# Nanobody variants against a Mycolicibacterium GGDEF domain-containing protein

Target, a GGDEF domain-containing protein from Mycolicibacterium: MVADIDHFKAVNDTAGHSGGDKVLIAFARVLIDAVGDGQPVGRIGGEEFAVLLAGTGLDAAVACAENIRTRVSAQTVDLSGGIASFTASFGIASGAAQSQLTHLVESADKALYKAKAAGRNQVSVGY

Starting nanobody (both chains numbered sequentially): QVQLAESGGGLVQAGGSLRLSCAASGRGFSFLDMGWFRQAPGKERDFVAGIYILRGSTYYADSVKGRFTITRDNYKNTLYLQMDSLKPEDTAVYYCKGLFVGRETRDVGLVWGQGTLVTVSS

Backbone model:
């Protein structure tokens, strides 16, 4: 699973780096809490995160991503001068236990691009 | 519990080199990313260089690209900044920053070091 915070540049432009940091922390907390123990989570870019959902079928991975997406949209962060909310987009790919991680990340990244092109704040599955 | 400590700052002539270190201490955490920032007198704190821990990928501010190199020693849990071809404009207090996750608590937070002064004379 690859996730990207929607419109993160606009958050930084409006609330500065300190506001962007609060959004990053809030997103990471939801992500880590939702996936539970033993599931690797990593930051792979300025606004991008990756999660390996080991032992998880495709339908369960999609359900997990939708739960995260909904919880993220319900988050509020205390930015200077007010409370703000944000959304995220998700790309899902699955493979056998011995699948190469780079191929899974590439497939999930393509799915993420589709989610963003389709209007953001949604989950897409790759092939 | 998580603490960062910078070292290696000092006075150096223009064109010279310095290597900054950032030692991470504490137990029961891991980093999602780490980076270096600097604050010149009378200015805001600016980004210098960062590393995303999962892939080890590095990124730099344009003003330091090609002159500075960020590295990390996984065994020592130490972040480094190699600064070459130093200019008087590089004079600042340099800070180390980390985004961490508690392994047992699973809480997410930010930590800053106290800073180390780098002075580049002409």
């Amino acid at each position: 699973m690859v996730a990207d915070i929607d419109h993160f540049k606009a958050v930084n432009d409006t609330a500065g780096h300190s506001g962007g940091d609060k959004v990053l922390i809030a997103f990471a907390r939801v992500l880590i809490d939702a996936v539970g123990d033993g599931q690797p989570v990593g930051r792979i870019g300025g606004e991008e995160f990756a999660v390996l959902l080991a032992g998880t079928g495709l339908d369960a991975a999609v359900a997990c991503a939708e739960n995260i997406r909904t919880r993220v949209s319900a988050q509020t962060v205390d930015l200077s001068g007010g409370i703000a909310s944000f959304t995220a987009s998700f790309g899902i790919a699955s493979g056998a236990a011995q699948s190469q991680l780079t191929h899974l990340v590439e497939s999930a990244d393509k799915a993420l691009y589709k989610a963003k092109a389709a209007g953001r704040n949604q989950v897409s599955v790759g092939y | 519990q998580v603490q960062l400590a910078e070292s290696g700052g000092g006075l150096v002539q223009a064109g010279g080199s310095l290597r900054l270190s950032c030692a991470a201490s504490g137990r029961g955490f891991s980093f999602l990313d780490m980076g270096w920032f600097r604050q010149a007198p009378g200015k805001e704190r600016d980004f210098v260089a960062g590393i995303y821990i999962l892939r080890g990928s590095t990124y730099y501010a344009d003003s330091v690209k090609g002159r500075f190199t960020i590295t990390r020693d996984n065994y020592k849990n130490t972040l480094y900044l190699q600064m070459d071809s130093l200019k008087p404009e590089d004079t600042a207090v340099y800070y180390c920053k980390g985004l961490f996750v508690g392994r047992e608590t699973r809480d997410v937070g930010l930590v800053w070091g106290q800073g180390t002064l780098v002075t580049v004379s002409s």

All structures and shifts in binding described here are predictions, not measurements.

1. The predicted verdict on L110Y is improved binding. In the binder's CDR3, Leu110 rests against the target's helical Asp21 and Ile25. Tyrosine keeps both contacts and adds hydrogen bonds to target Asp21 and Arg43. These may outweigh what binder Arg106 loses at target Gly36 and Asp37. This variant becomes the running best.

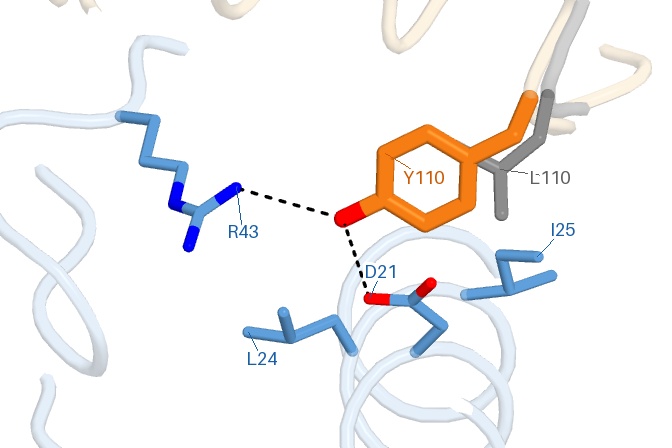
L110Y beside target Asp21, Leu24, Ile25 and Arg43, with the old side chain gray, the new one orange and target residues blue. Only one of the repeated predictions is pictured each time, with dashes for its possible hydrogen bonds; the text counts only contacts that most of the models share.

2. After L54M, predicted binding is better than that of the running best. Leu54 in CDR2 touches target Gly42 and Ile44, whereas methionine lies along Pro40, Val41 and Gly42. Its longer, flexible chain probably follows this loop-to-strand stretch more closely. The change is kept.

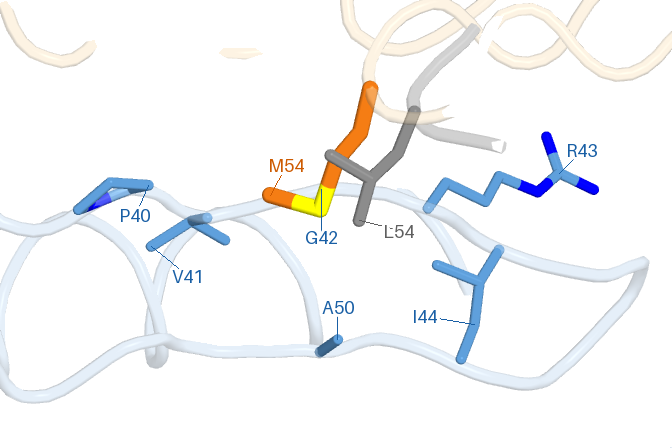
L54M with target Pro40 through Ile44 and Ala50.

3. With D33G and V101I present, the binder's hold is expected to loosen sharply. Binder Asp33 in CDR1 forms a salt bridge with target Arg43, and Val101 in CDR3 meets target Ile32. The variant cannot be placed reliably on the target. Losing the charge pair is a plausible cause, but the larger isoleucine could contribute. Neither change is kept.

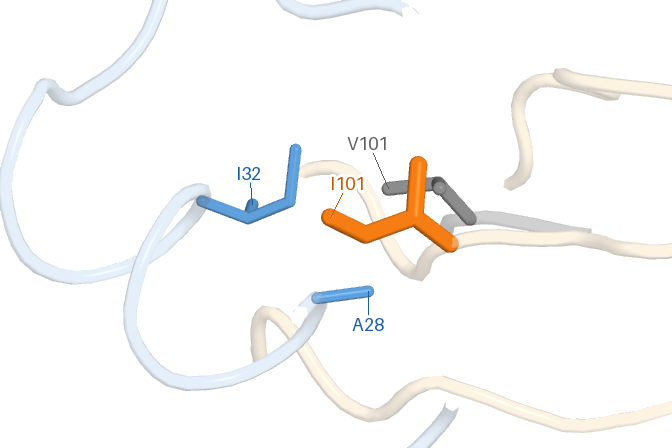
V101I near target Ala28 and Ile32, overlaid on the earlier design's pose.

4. If the binder takes L32R, L99Y and R103A, it is predicted to bind far less strongly. The original residues only graze the target: Leu32 in CDR1 around Ala28, Val41 and Phe49, and CDR3's Leu99 at Ile25 and Arg43 and Arg103 at Asp37. No trustworthy complex emerges. A charge facing that greasy patch could be costly, though no change is isolated. All three are dropped.

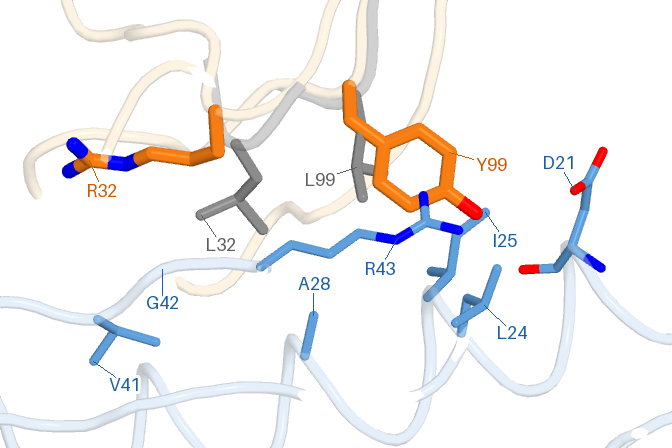
L32R and L99Y overlaid on the earlier pose, near target Asp21, Ile25, Ala28, Val41 and Arg43.

5. Here D33N, Y52K and V101F greatly lower predicted binding. Tyr52 in CDR2 normally covers target Arg43 through Gly45 and hydrogen bonds to the Gly46 backbone. The variant has no dependable binding geometry. Removing a negative charge and adding a positive one near target Arg43 may hurt, as may crowding target Ile32 with phenylalanine. The running best stands.

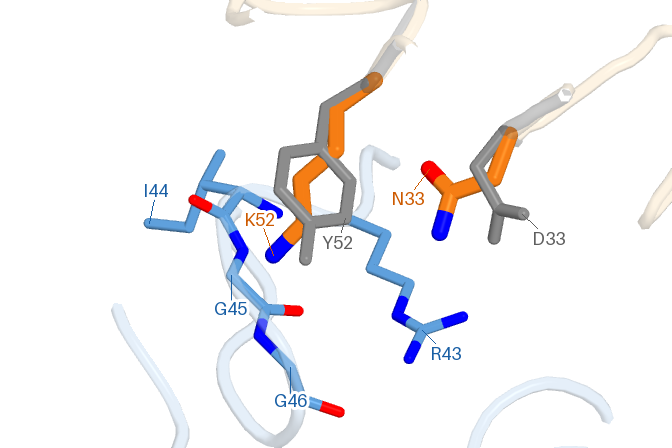
Y52K and D33N overlaid on the earlier pose, beside target Arg43 through Gly46.

6. The computed verdict on M54V is much reduced binding. Of methionine's contacts with target Pro40, Val41 and Gly42, valine retains only Gly42, which binder Leu32 now also touches. A short, branched side chain seems to lack the reach, so Met54 stays.

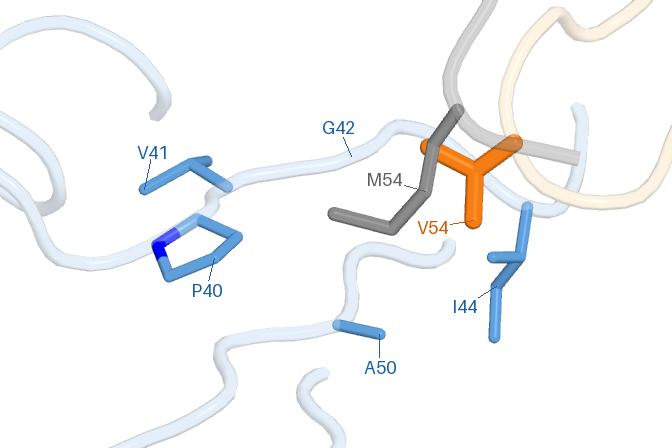
M54V with target Pro40, Val41, Gly42, Ile44 and Ala50.

7. Modelled binding after Y52W, R103H and Y110F is far worse than that of the running best. Binder Trp52 and Phe110 preserve the packing but lose hydrogen bonds to the target's Gly46 backbone and Arg43, respectively. Binder His103 makes no lasting contact, while Met54 gains target Ala50. The missing hydroxyls are reasonable suspects, but the three changes cannot be separated. None is kept.

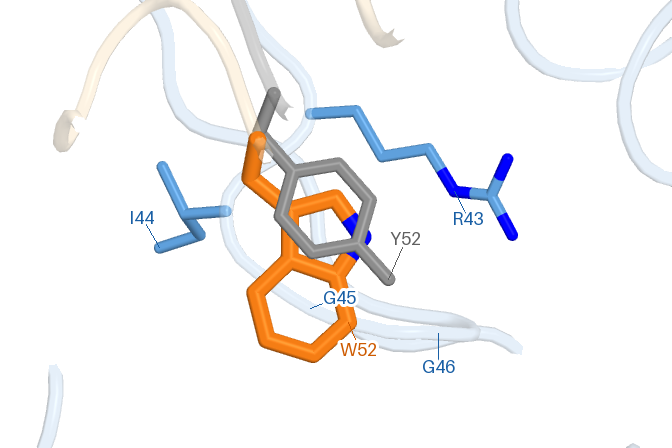
Y52W beside target Arg43 through Gly46.

8. Provided F100L is present, the binder's hold is predicted to loosen. Neither residue at this CDR3 position touches the target consistently, and binder Leu32 even gains contact with target Gly42. The contacts do not explain the loss, though an effect on loop shape is possible. Phe100 stays.

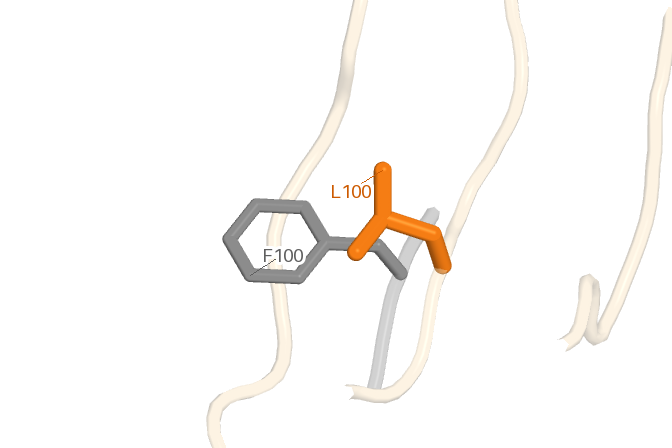
F100L, with no target residue close enough to draw.

9. If the binder carries L99F and R106H, it is expected to bind more strongly. Where Leu99 only brushes the surface, Phe99 sits against target Leu24, Ile25 and Arg43. Further along CDR3, His106 trades arginine's salt bridge to target Asp33 for hydrogen bonds to target Asp33 and Asp37 and contact with Ile32. Binder Leu32 also picks up target Gly42. Fuller packing, new polar contacts or both could be responsible, and both changes join the running best.

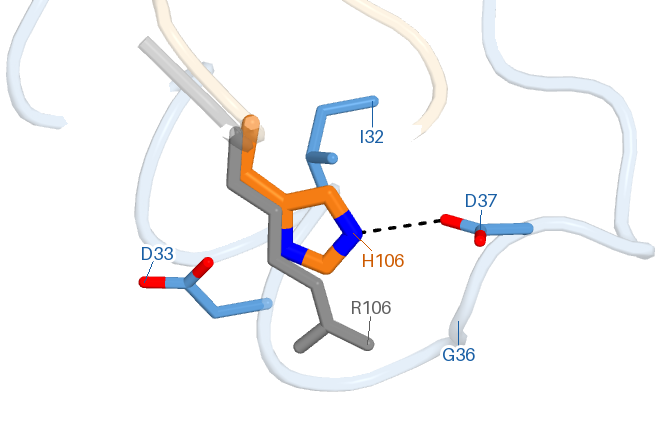
R106H with target Ile32, Asp33, Gly36 and Asp37.

10. Here I53W lowers computed binding. Ile53 in CDR2 lightly touches target Arg43, and tryptophan finds no regular partner. So small a difference hardly explains the result, although the bulky ring might disturb its binder neighbors Tyr52 and Met54. Ile53 is retained.

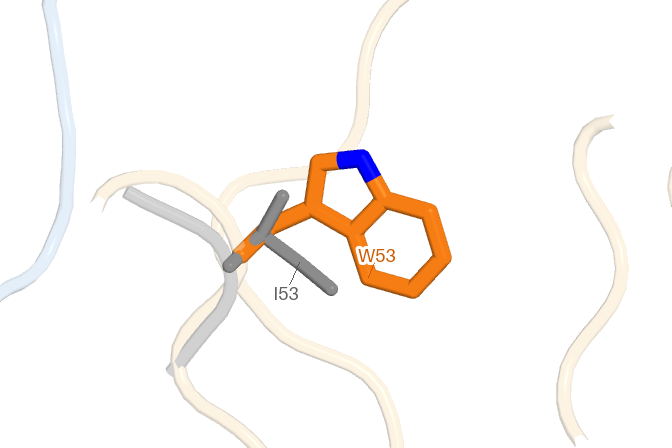
I53W, with no target residue near enough to show.

11. The predicted verdict on Y52V is severely reduced binding. Valine has neither the ring that lies over target Arg43 through Gly45 nor a hydroxyl for the Gly46 backbone, and the binder's placement becomes uncertain. As a lone change, this points to Tyr52 as an anchor, and the tyrosine stays.

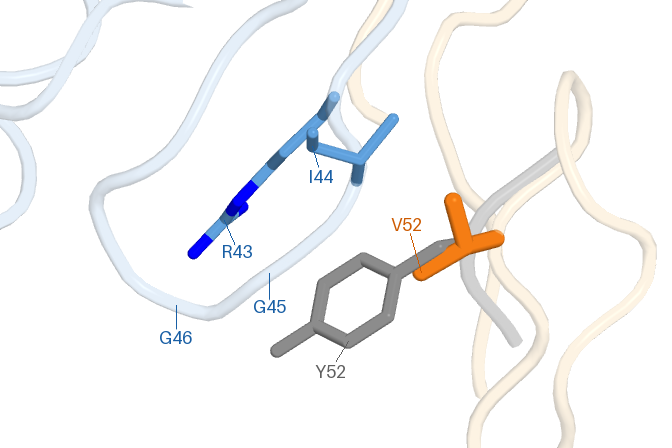
Y52V beside target Arg43 through Gly46.

12. After L32P, V108L and G109Y, predicted binding falls far below that of the running best. Beforehand, Val108 in CDR3 nestles against target Ile25, Ala28 and Arg29, with a backbone hydrogen bond to Arg29. Binder Gly109 skims target Ile25, and binder Leu32 meets target Gly42. The variant yields no reliable arrangement. Extra bulk against the helix or proline's constraint on CDR1 could be to blame. All three are discarded.

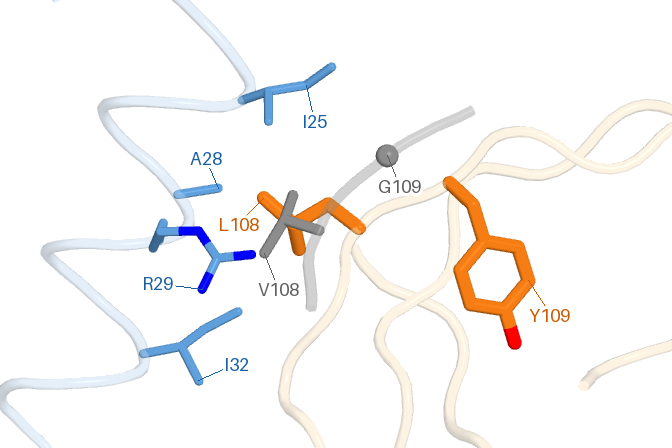
V108L and G109Y with target Ile25, Ala28, Arg29 and Ile32.

13. With R55Q present, the binder's grip is expected to stay about the same. Glutamine at this CDR2 position touches target Ile44 as arginine does, though binder Met54 loses its contact with that residue. The positive charge appears to contribute little. The running best keeps Arg55.

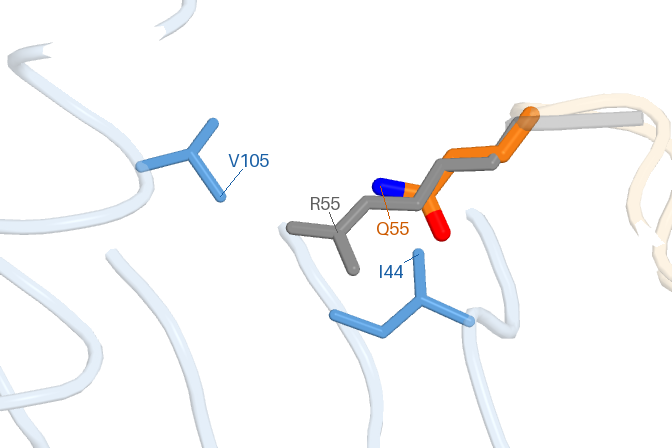
R55Q near target Ile44 and Val105.

14. If the binder is changed by F99W, it is predicted to bind much less strongly. Phe99 fits against target Leu24, Ile25 and Arg43, but with tryptophan the complex cannot be modelled with confidence. The double ring is probably too large for the space, so Phe99 stays.

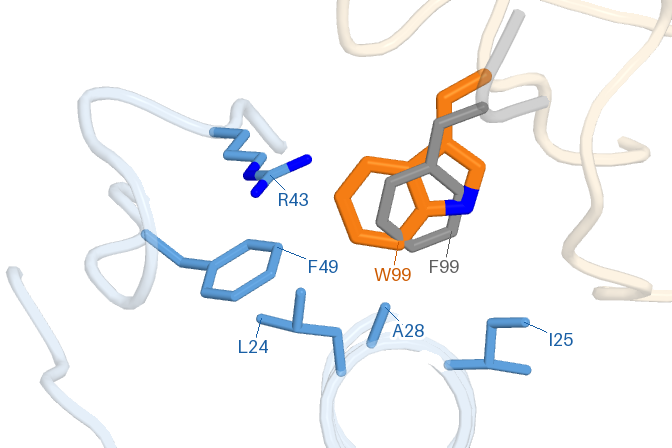
F99W among target Leu24, Ile25, Ala28, Arg43 and Phe49.

15. Here L32W, R55M and Y110L raise predicted binding. Binder Leu32 touches target Gly42, whereas Trp32 also reaches Ala28, Ile32, Val41, Arg43 and Phe49, bridging helix and strands. Binder Met55 keeps target Ile44 and adds the helical Leu101, Thr102 and Val105. Restoring Leu110 gives up a hydrogen bond to target Asp21 but preserves the packing. Nearby contacts also shift: binder Phe99 exchanges target Arg43 for Ala28, and His106 lets go of target Ile32 and Asp37. Broader hydrophobic burial likely outweighs the losses, though no single change can be credited. All three enter the running best.

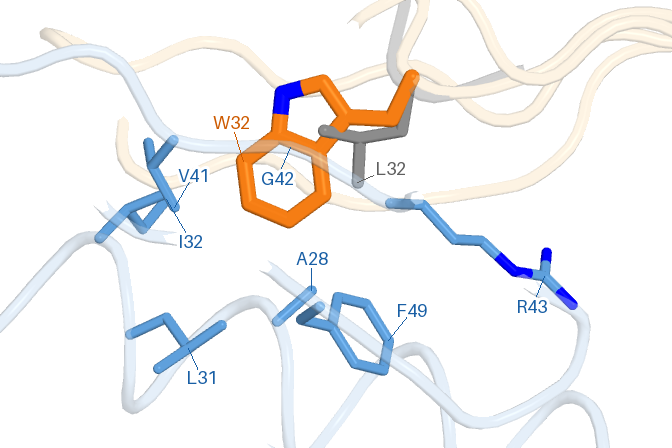
L32W among target Ala28, Leu31, Ile32, Val41, Gly42, Arg43 and Phe49.

16. The modelled verdict on F99Y is greatly reduced binding. Phe99 contacts target Leu24, Ile25 and Ala28. Tyrosine keeps only Leu24 of these and hydrogen bonds to target Asp21. Binder Trp32 loses target Ile32, Val41 and Gly42, although His106 and Val108 in CDR3 gain contacts. Accommodating the hydroxyl seems to pull the hydrophobic packing out of place, so a new hydrogen bond need not be a net gain. Phe99 remains.

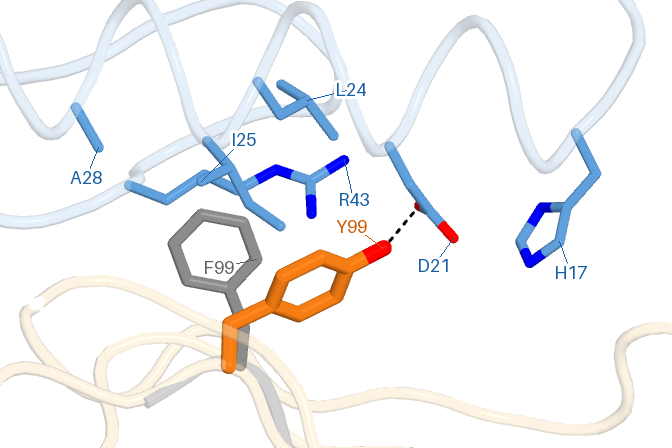
F99Y with target His17, Asp21, Leu24, Ile25, Ala28 and Arg43.

17. Predicted binding after Y52Q is far worse than that of the running best. Tyr52 spans target Arg43 through Gly46, while glutamine touches only Ile44 and makes no hydrogen bond to the Gly46 backbone. Binder Met54 also loses target Ile44. A flexible polar chain apparently cannot replace a flat ring that holds its hydroxyl in position. The change is dropped.

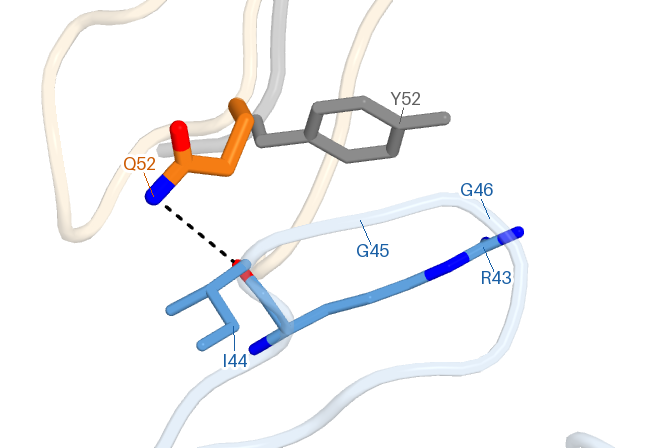
Y52Q beside target Arg43 through Gly46.

The best design overall is variant 15, which is predicted to bind far better than the start and has a confidently modelled interface. It carries L32W, L54M, R55M, L99F and R106H, with position 110 back at leucine.

Final sequence: QVQLAESGGGLVQAGGSLRLSCAASGRGFSFWDMGWFRQAPGKERDFVAGIYIMMGSTYYADSVKGRFTITRDNYKNTLYLQMDSLKPEDTAVYYCKGFFVGRETHDVGLVWGQGTLVTVSS

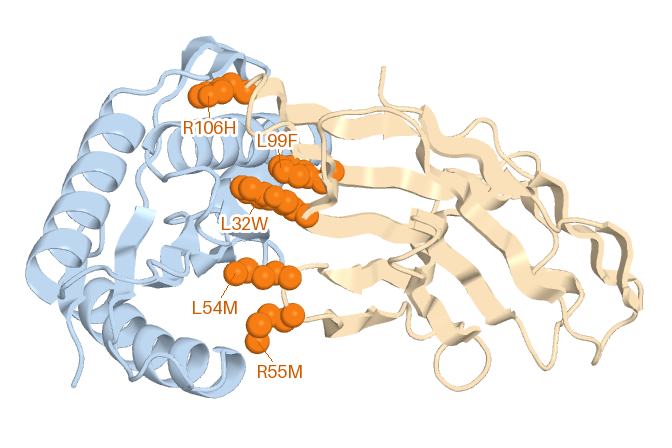
The whole final complex, with the target pale blue, the binder pale orange and side chains that differ from the start as orange spheres.

The predictions favor broad hydrophobic coverage of this target, supported by a few polar anchors. The clearest preferences on the binder are tyrosine at 52 for the target's Arg43 to Gly46 stretch, long and flexible methionine at 54 for Pro40 to Gly42, and phenylalanine at 99 for the helix around Leu24 and Ile25. Binder Trp32 and Met55 extend that coverage, and His106 hydrogen bonds to target Asp33, though each is favored only as part of a combination.

The favored design also retains salt bridges from binder Asp33 to target Arg43 and from binder Lys97 to target Asp21, with the binder's aliphatic Val101, Val108 and Leu110 along the helix. The predictions argue against replacing binder Tyr52, shortening Met54, or giving Phe99 a hydroxyl or a larger ring. They also suggest care with binder Ile53 and Phe100, where changes weaken computed binding despite little direct contact with the target.